# Shaping a minibinder for a TetR/AcrR regulator

The target is a TetR/AcrR family transcriptional regulator from Burkholderiaceae. Its site is mostly helical, mixing aliphatic and aromatic side chains with charged ones.

Target sequence: MLETGPVDFSLRAGISVSNLQYYFPTRPAVLRAVMEPEINAYLDDLKRALDSSVSPREVFEVILKQTLHDAKDIKYVSLWRHFLSFASTDPECAKLFDEWYETLTHELARVIRGMNPKYNVANSMDVATLVISMAEGLALQLGAGRMKRTDMRGFEQKYIVTAKCIVKGEVPCVSDE

The starting 77-residue minibinder: LANRNLSRHQSFMASLIIAIVAFKVGDEAKEKGLTKEEVKEKLAEGLRAGFKEYLDIDLDDEEVDEIVDKLIDIMES

A model of the two together, with the target as the first chain:
Amino acid sequence: MLETGPVDFSLRAGISVSNLQYYFPTRPAVLRAVMEPEINAYLDDLKRALDSSVSPREVFEVILKQTLHDAKDIKYVSLWRHFLSFASTDPECAKLFDEWYETLTHELARVIRGMNPKYNVANSMDVATLVISMAEGLALQLGAGRMKRTDMRGFEQKYIVTAKCIVKGEVPCVSDE
Amino acid sequence: LANRNLSRHQSFMASLIIAIVAFKVGDEAKEKGLTKEEVKEKLAEGLRAGFKEYLDIDLDDEEVDEIVDKLIDIMES
Repeated sequence: MLETGPVDFSLRAGISVSNLQYYFPTRPAVLRAVMEPEINAYLDDLKRALDSSVSPREVFEVILKQTLHDAKDIKYVSLWRHFLSFASTDPECAKLFDEWYETLTHELARVIRGMNPKYNVANSMDVATLVISMAEGLALQLGAGRMKRTDMRGFEQKYIVTAKCIVKGEVPCVSDE
Repeated sequence: LANRNLSRHQSFMASLIIAIVAFKVGDEAKEKGLTKEEVKEKLAEGLRAGFKEYLDIDLDDEEVDEIVDKLIDIMES
């Protein structure tokens, strides 16, 4: 308990304030208060776009453009990587992250069903998970500076085309019976 | 924060910075047994450094105090 002798010695000299160890709130409380409003604002924008006259295809195009913009911001990707590490070290944070990803996946699945009505709920969730997984992987690749390399030329367009193919069902994401 | 007219992207980055600073200071507070005043000082230091490094924003004293006070309120709620 008392790791630093000099500080502990000073505190034991009769200063009652020195006996107060400040308990900072649990990480989920911080996440809910600080991050949840921003995440909910993003999700609300997505819901409004789906409920407007803007087509699901146009909504999906905006999502892809934003994903590429964010993935190319080295400072943003660095913050996001650091932030995600909390989920690997704190089970309560992991649960909150899972709730946020589940909500995001459901909303993206609605966009996907709007683009391809043949998908049922379960299949659209699988497709949405793949698209989100690709976006996370893209951020790791581009945010590390790889976009400046010649072997990465044209990759942004290849990413866009591939994501559209998956949504259209041109890549097997669903069991074919 | 409020007076900076941040884009949604920048606002999200600001929230990430605040959360990361809060987590790091929280971990240090548990490890070293920091007082409330020591927690406030470390939050202020981390916020100034983080906002400067990632957003190129020099937070003024009022902005820092507002963020620190909100974090403390979360802790005591």

All structures and binding effects described here come from computation, not experiment. Each design is built from and compared with the baseline, the best design so far.

## Design 1

Problem: What happens when binder Leu16, in helix 1, changes to Met?

Solution: The design comes out ahead in the prediction and becomes the baseline. Both side chains nestle against target Met35, Tyr76, Leu79, Trp80 and Phe83. The unchanged partners leave the gain unexplained, though flexible methionine may fit this hydrophobic patch more comfortably.

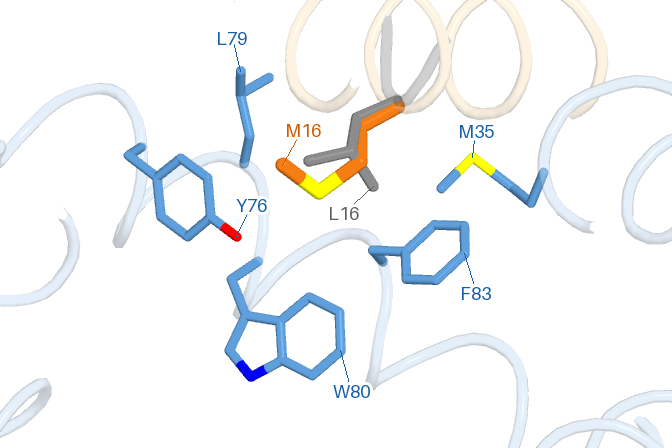
Leu16 to Met, with the old side chain gray, the new one orange, and target Met35, Tyr76, Leu79, Trp80 and Phe83 blue. These views use one predicted model apiece and draw its polar contacts as dashes; the text goes by what most predictions agree on, which may be fewer bonds.

## Design 2

Problem: How does the binder fare with Gly26 to Glu in helix 1 and Tyr54 to Phe in helix 2?

Solution: The calculation disfavors the pair. Glu26 gains contact with target Phe24 and a salt bridge to target Arg27, while Phe54 stays against target Lys75 and Leu79. Losses elsewhere, including binder His9's contact with target His69, may outweigh the new bridge.

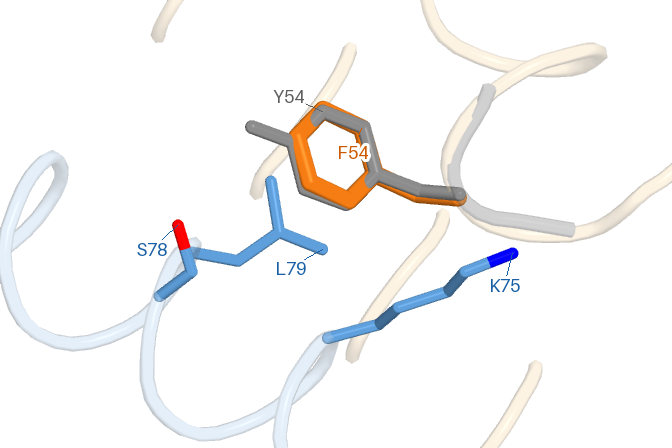
Tyr54 to Phe beside target Lys75, Ser78 and Leu79.

## Design 3

Problem: What comes of Ser15 to Ala and Ala19 to Pro in binder helix 1?

Solution: This is expected to be a stronger binder, and both substitutions are kept. Position 15 gives up a hydrogen bond to the backbone of target Val34 but still meets target Met35. Pro19 settles against target Leu31, Val34 and Phe83, which alanine only grazes. Proline usually strains a helix, so the closer packing may compensate.

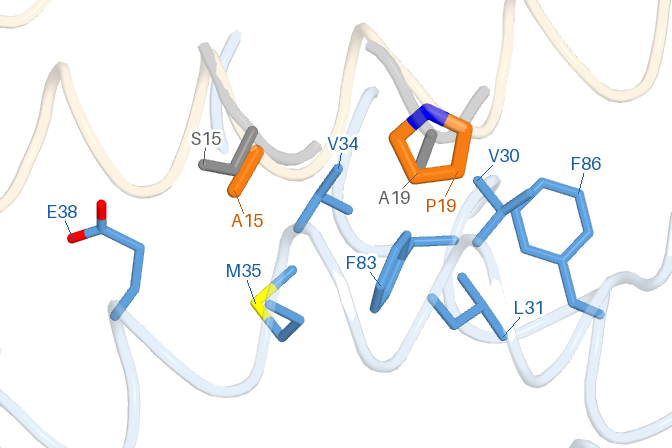
Ser15 to Ala and Ala19 to Pro near target Leu31, Val34, Met35 and Phe83.

## Design 4

Problem: What if the binder takes Arg8 to Asp, Ile20 to Phe and Phe23 to Tyr in helix 1, plus Glu53 to Gln in helix 2?

Solution: It falls far behind in the prediction, with no reliable placement on the target. In the baseline, Arg8 forms salt bridges with target Glu38 and Asp45, while Ile20 and Phe23 both lean on target Phe86. Charge repulsion and crowding are plausible causes, but neither is isolated.

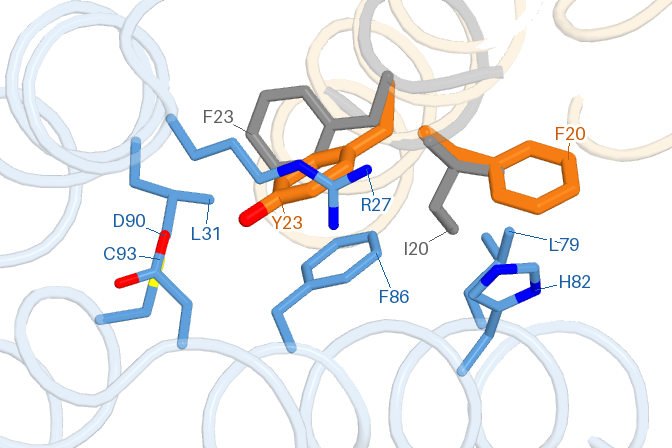
Ile20 to Phe and Phe23 to Tyr, overlaid on the baseline pose near target Arg27, His82 and Phe86.

## Design 5

Problem: How do Met13 to Lys, Met16 to Leu, Pro19 to Ser and Lys30 to Ala work together in binder helix 1?

Solution: A weaker binder is expected. Lys13 trades contact with target Lys75 for a salt bridge to target Asp73, and Leu16 picks up target Met35. However, Ser19 loses target Leu31 and Val34, and Ala30 loses target Phe24. The lost packing may cost more than these gains repay.

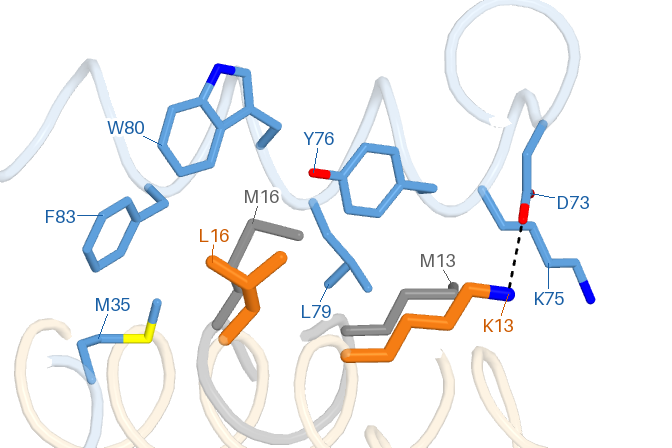
Met13 to Lys and Met16 to Leu among target Met35, Asp73, Tyr76 and Leu79.

## Design 6

Problem: What does Gly26 to Ile do in binder helix 1?

Solution: The prediction is about level, so the baseline stands. Glycine brushes target Tyr23, and isoleucine only skims target Phe24 as the binder shifts. The added bulk apparently finds little to grip.

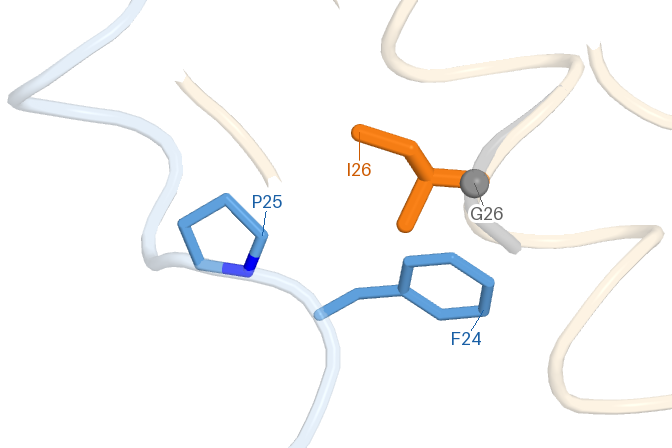
Gly26 to Ile near target Phe24 and Pro25.

## Design 7

Problem: What follows from Met13 to Val and Asp27 to Tyr in binder helix 1?

Solution: The pair is strongly disfavored by the calculation. The shorter Val13 keeps target Tyr76 but loses Lys75 and Leu79. Tyr27 forfeits the salt bridge to target Arg27, and binder His9 loses its hydrogen bond to target Asp73. The helix seems to loosen at two separate points.

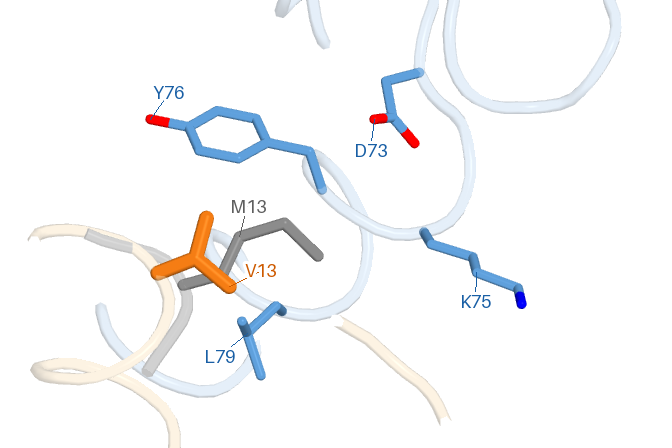
Met13 to Val beside target Lys75, Tyr76 and Leu79.

## Design 8

Problem: How does the binder respond to Lys36 to Ile in helix 2?

Solution: Predicted binding is about the same, and lysine stays. Isoleucine drops lysine's contact with target Tyr22, suggesting that this contact contributes little.

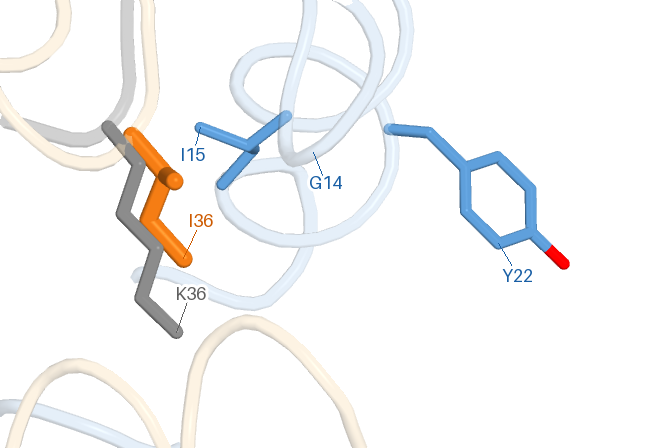
Lys36 to Ile near target Gly14, Ile15 and Tyr22.

## Design 9

Problem: What if binder helix 1 takes His9 to Trp, Phe23 to Ala and Ala29 to Phe, with Tyr54 to Trp in helix 2?

Solution: This is expected to be a much weaker binder. Trp9 lacks histidine's hydrogen bonds to target Asp70 and Asp73, and Ala23 no longer reaches target Val30 or Leu31. Phe29 adds target Phe24 and Trp54 adds target His82, but the extra aromatic packing apparently cannot cover the losses.

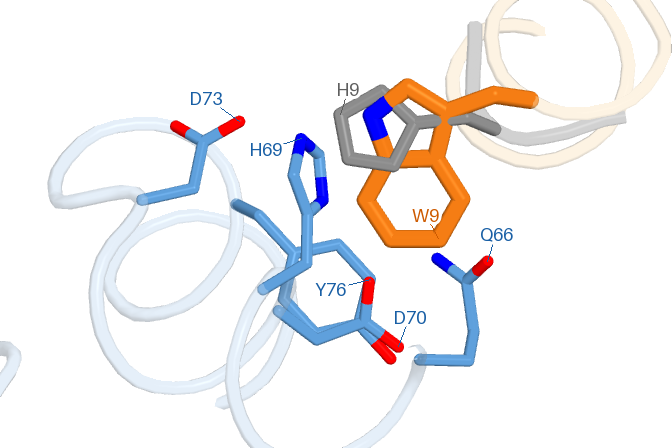
His9 to Trp among target His69, Asp70, Asp73 and Tyr76.

## Design 10

Problem: How does the binder fare with Ser11 to Lys and Lys30 to Ala in helix 1, plus Ile67 to Thr and Met75 to Ile in helix 3?

Solution: The calculation favors it, and all four substitutions enter the baseline. Lys11 rests against target Glu38, which serine hardly reaches, bringing positive charge near an acid. Ile75 replaces methionine's glancing contacts with packing against target Tyr22 and Thr26. Binder Arg8 also switches its salt bridge from target Asp45 to Asp70. Ala30 and Thr67 make no lasting target contact, though credit cannot be assigned to any one change.

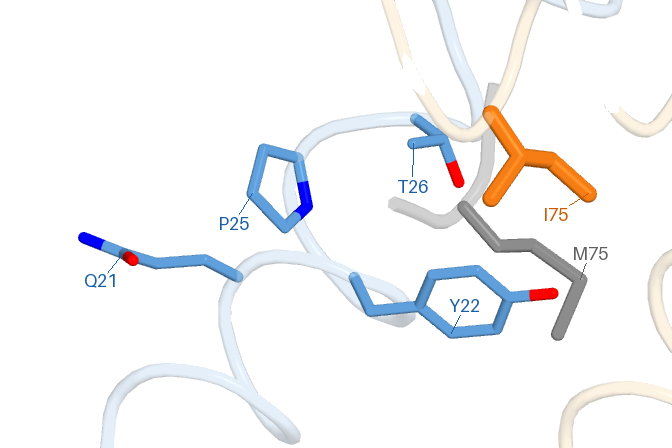
Met75 to Ile beside target Tyr22, Pro25 and Thr26.

## Design 11

Problem: What does Met13 to Arg do in binder helix 1?

Solution: It comes out behind in the prediction. Like lysine earlier, arginine bridges to target Asp73 but loses target Lys75. Valine loses that contact too, suggesting that this position needs a side chain both long and nonpolar.

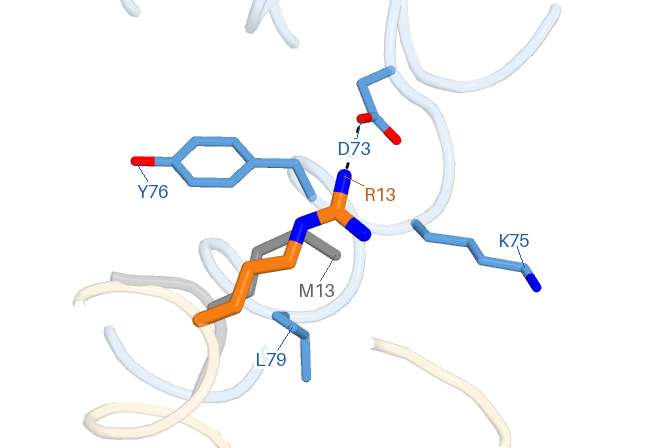
Met13 to Arg among target Asp73, Lys75, Tyr76 and Leu79.

## Design 12

Problem: What is the effect of Glu31 to Ala in binder helix 1?

Solution: The calculation shows no clear preference, so glutamate remains. Neither side chain consistently engages the target, which probably explains the tie.

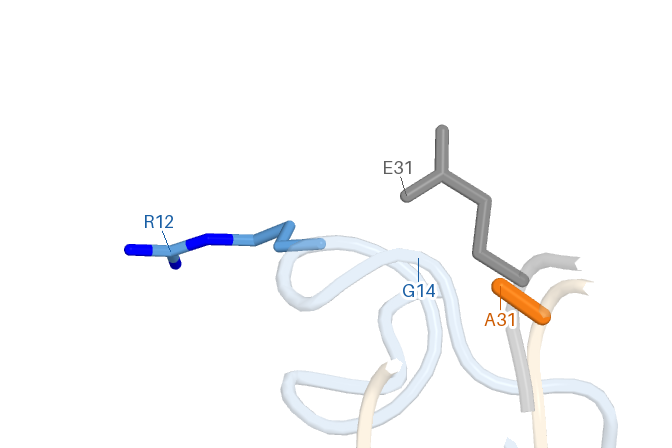
Glu31 to Ala with target Arg12 and Gly14.

## Design 13

Problem: What happens with Lys11 to Asp and Ile20 to Leu in binder helix 1?

Solution: Much weaker binding is expected. Asp11 puts negative charge beside target Glu38. Leu20 keeps target His82 but loses Leu79 and Phe86, despite differing from isoleucine only in branching. Repulsion and poorer fit may both contribute.

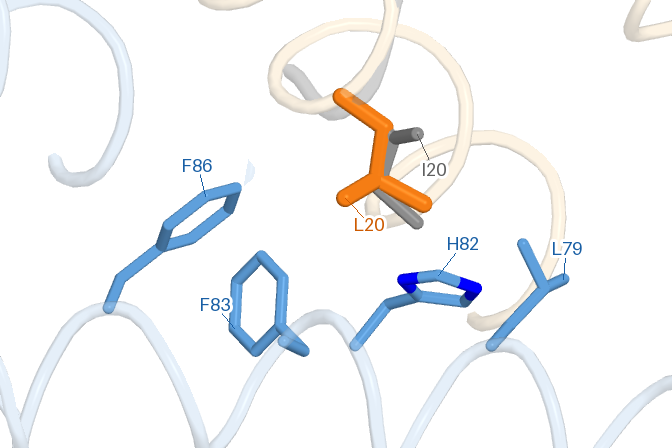
Ile20 to Leu beside target Leu79, His82 and Phe86.

## Design 14

Problem: How do Pro19 to Ala and Phe23 to Leu play out in binder helix 1?

Solution: They roughly tie with the baseline in the prediction and are not kept. Leu23 retains the ring's target partners, Arg27, Val30, Leu31 and Phe86, so aromaticity may be unnecessary. Ala19 loses most of proline's partners but touches target Val34 and Met35, suggesting that proline is replaceable in this setting.

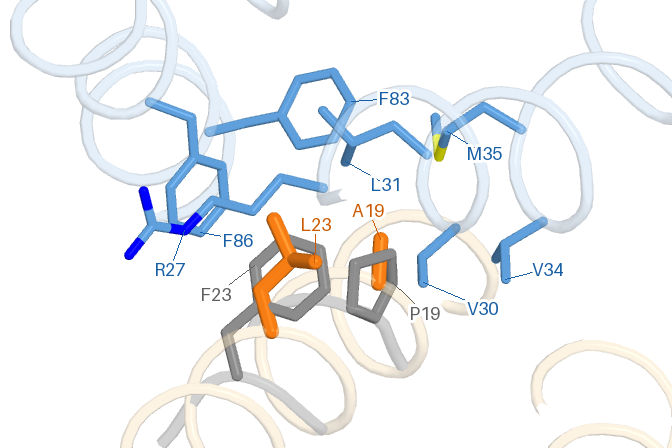
Pro19 to Ala and Phe23 to Leu near target Val30, Leu31, Val34 and Phe86.

## Design 15

Problem: What if the binder combines Phe23 to Leu and Gly26 to Ile in helix 1 with Asp73 to Ser and Ile75 to Met in helix 3?

Solution: Expected binding is essentially unchanged, and the baseline holds. Leu23 again preserves phenylalanine's contacts, while binder position 73 stays off the interface. Ile26 gains target Tyr23 and Met75 loses target Thr26, changes that may be minor or may cancel.

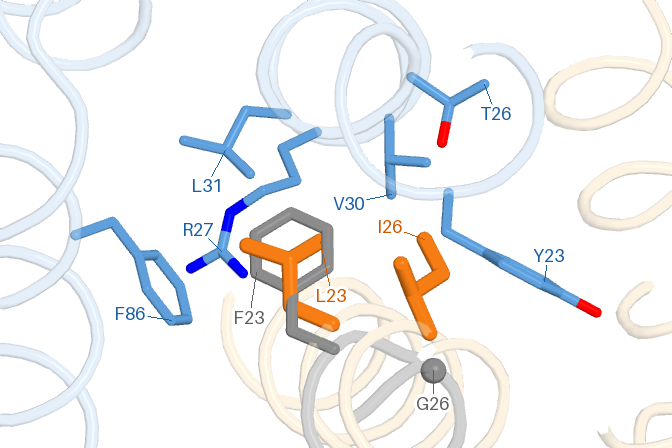
Phe23 to Leu and Gly26 to Ile near target Tyr23, Arg27, Leu31 and Phe86.

## What this target wants

Design 10 is the best overall, far ahead of the start in the prediction. It carries Ser11 to Lys, Ser15 to Ala, Leu16 to Met, Ala19 to Pro, Lys30 to Ala, Ile67 to Thr and Met75 to Ile.

Final sequence: LANRNLSRHQKFMAAMIIPIVAFKVGDEAAEKGLTKEEVKEKLAEGLRAGFKEYLDIDLDDEEVDETVDKLIDIIES

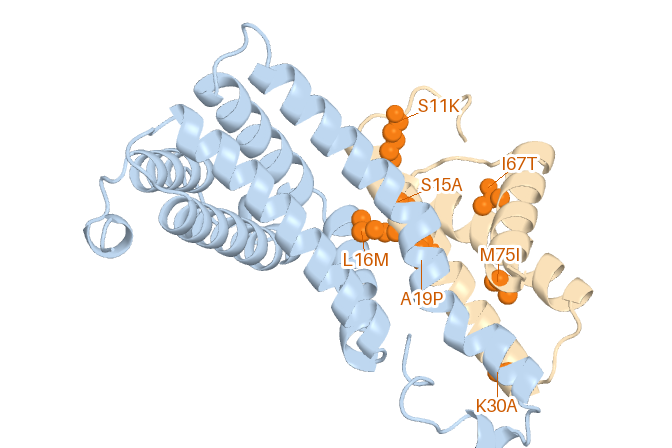
The final complex, with the target pale blue, the binder pale orange and the substituted side chains as orange spheres.

The predictions favor a nonpolar face on binder helix 1: methionine at 13 and 16 against target Tyr76 and Leu79, isoleucine at 20, and phenylalanine or leucine at 23 against target Phe86. Compact residues suit binder positions 15 and 19, while binder Tyr54, Ile74 and Ile75 extend the packing. Only Met16's gain is shown in isolation.

Around that face, the calculation favors partners for the target's charges: binder Arg8 and His9 at target Asp70, binder Lys11 near target Glu38, and binder Asp27 at target Arg27. It argues against trading Met13's packing for a salt bridge. On the less certain evidence of combined substitutions, it also disfavors acids at binder positions 8 and 11, tryptophan at 9, reshaping Ile20, and shrinking Met13 to valine or Phe23 to alanine.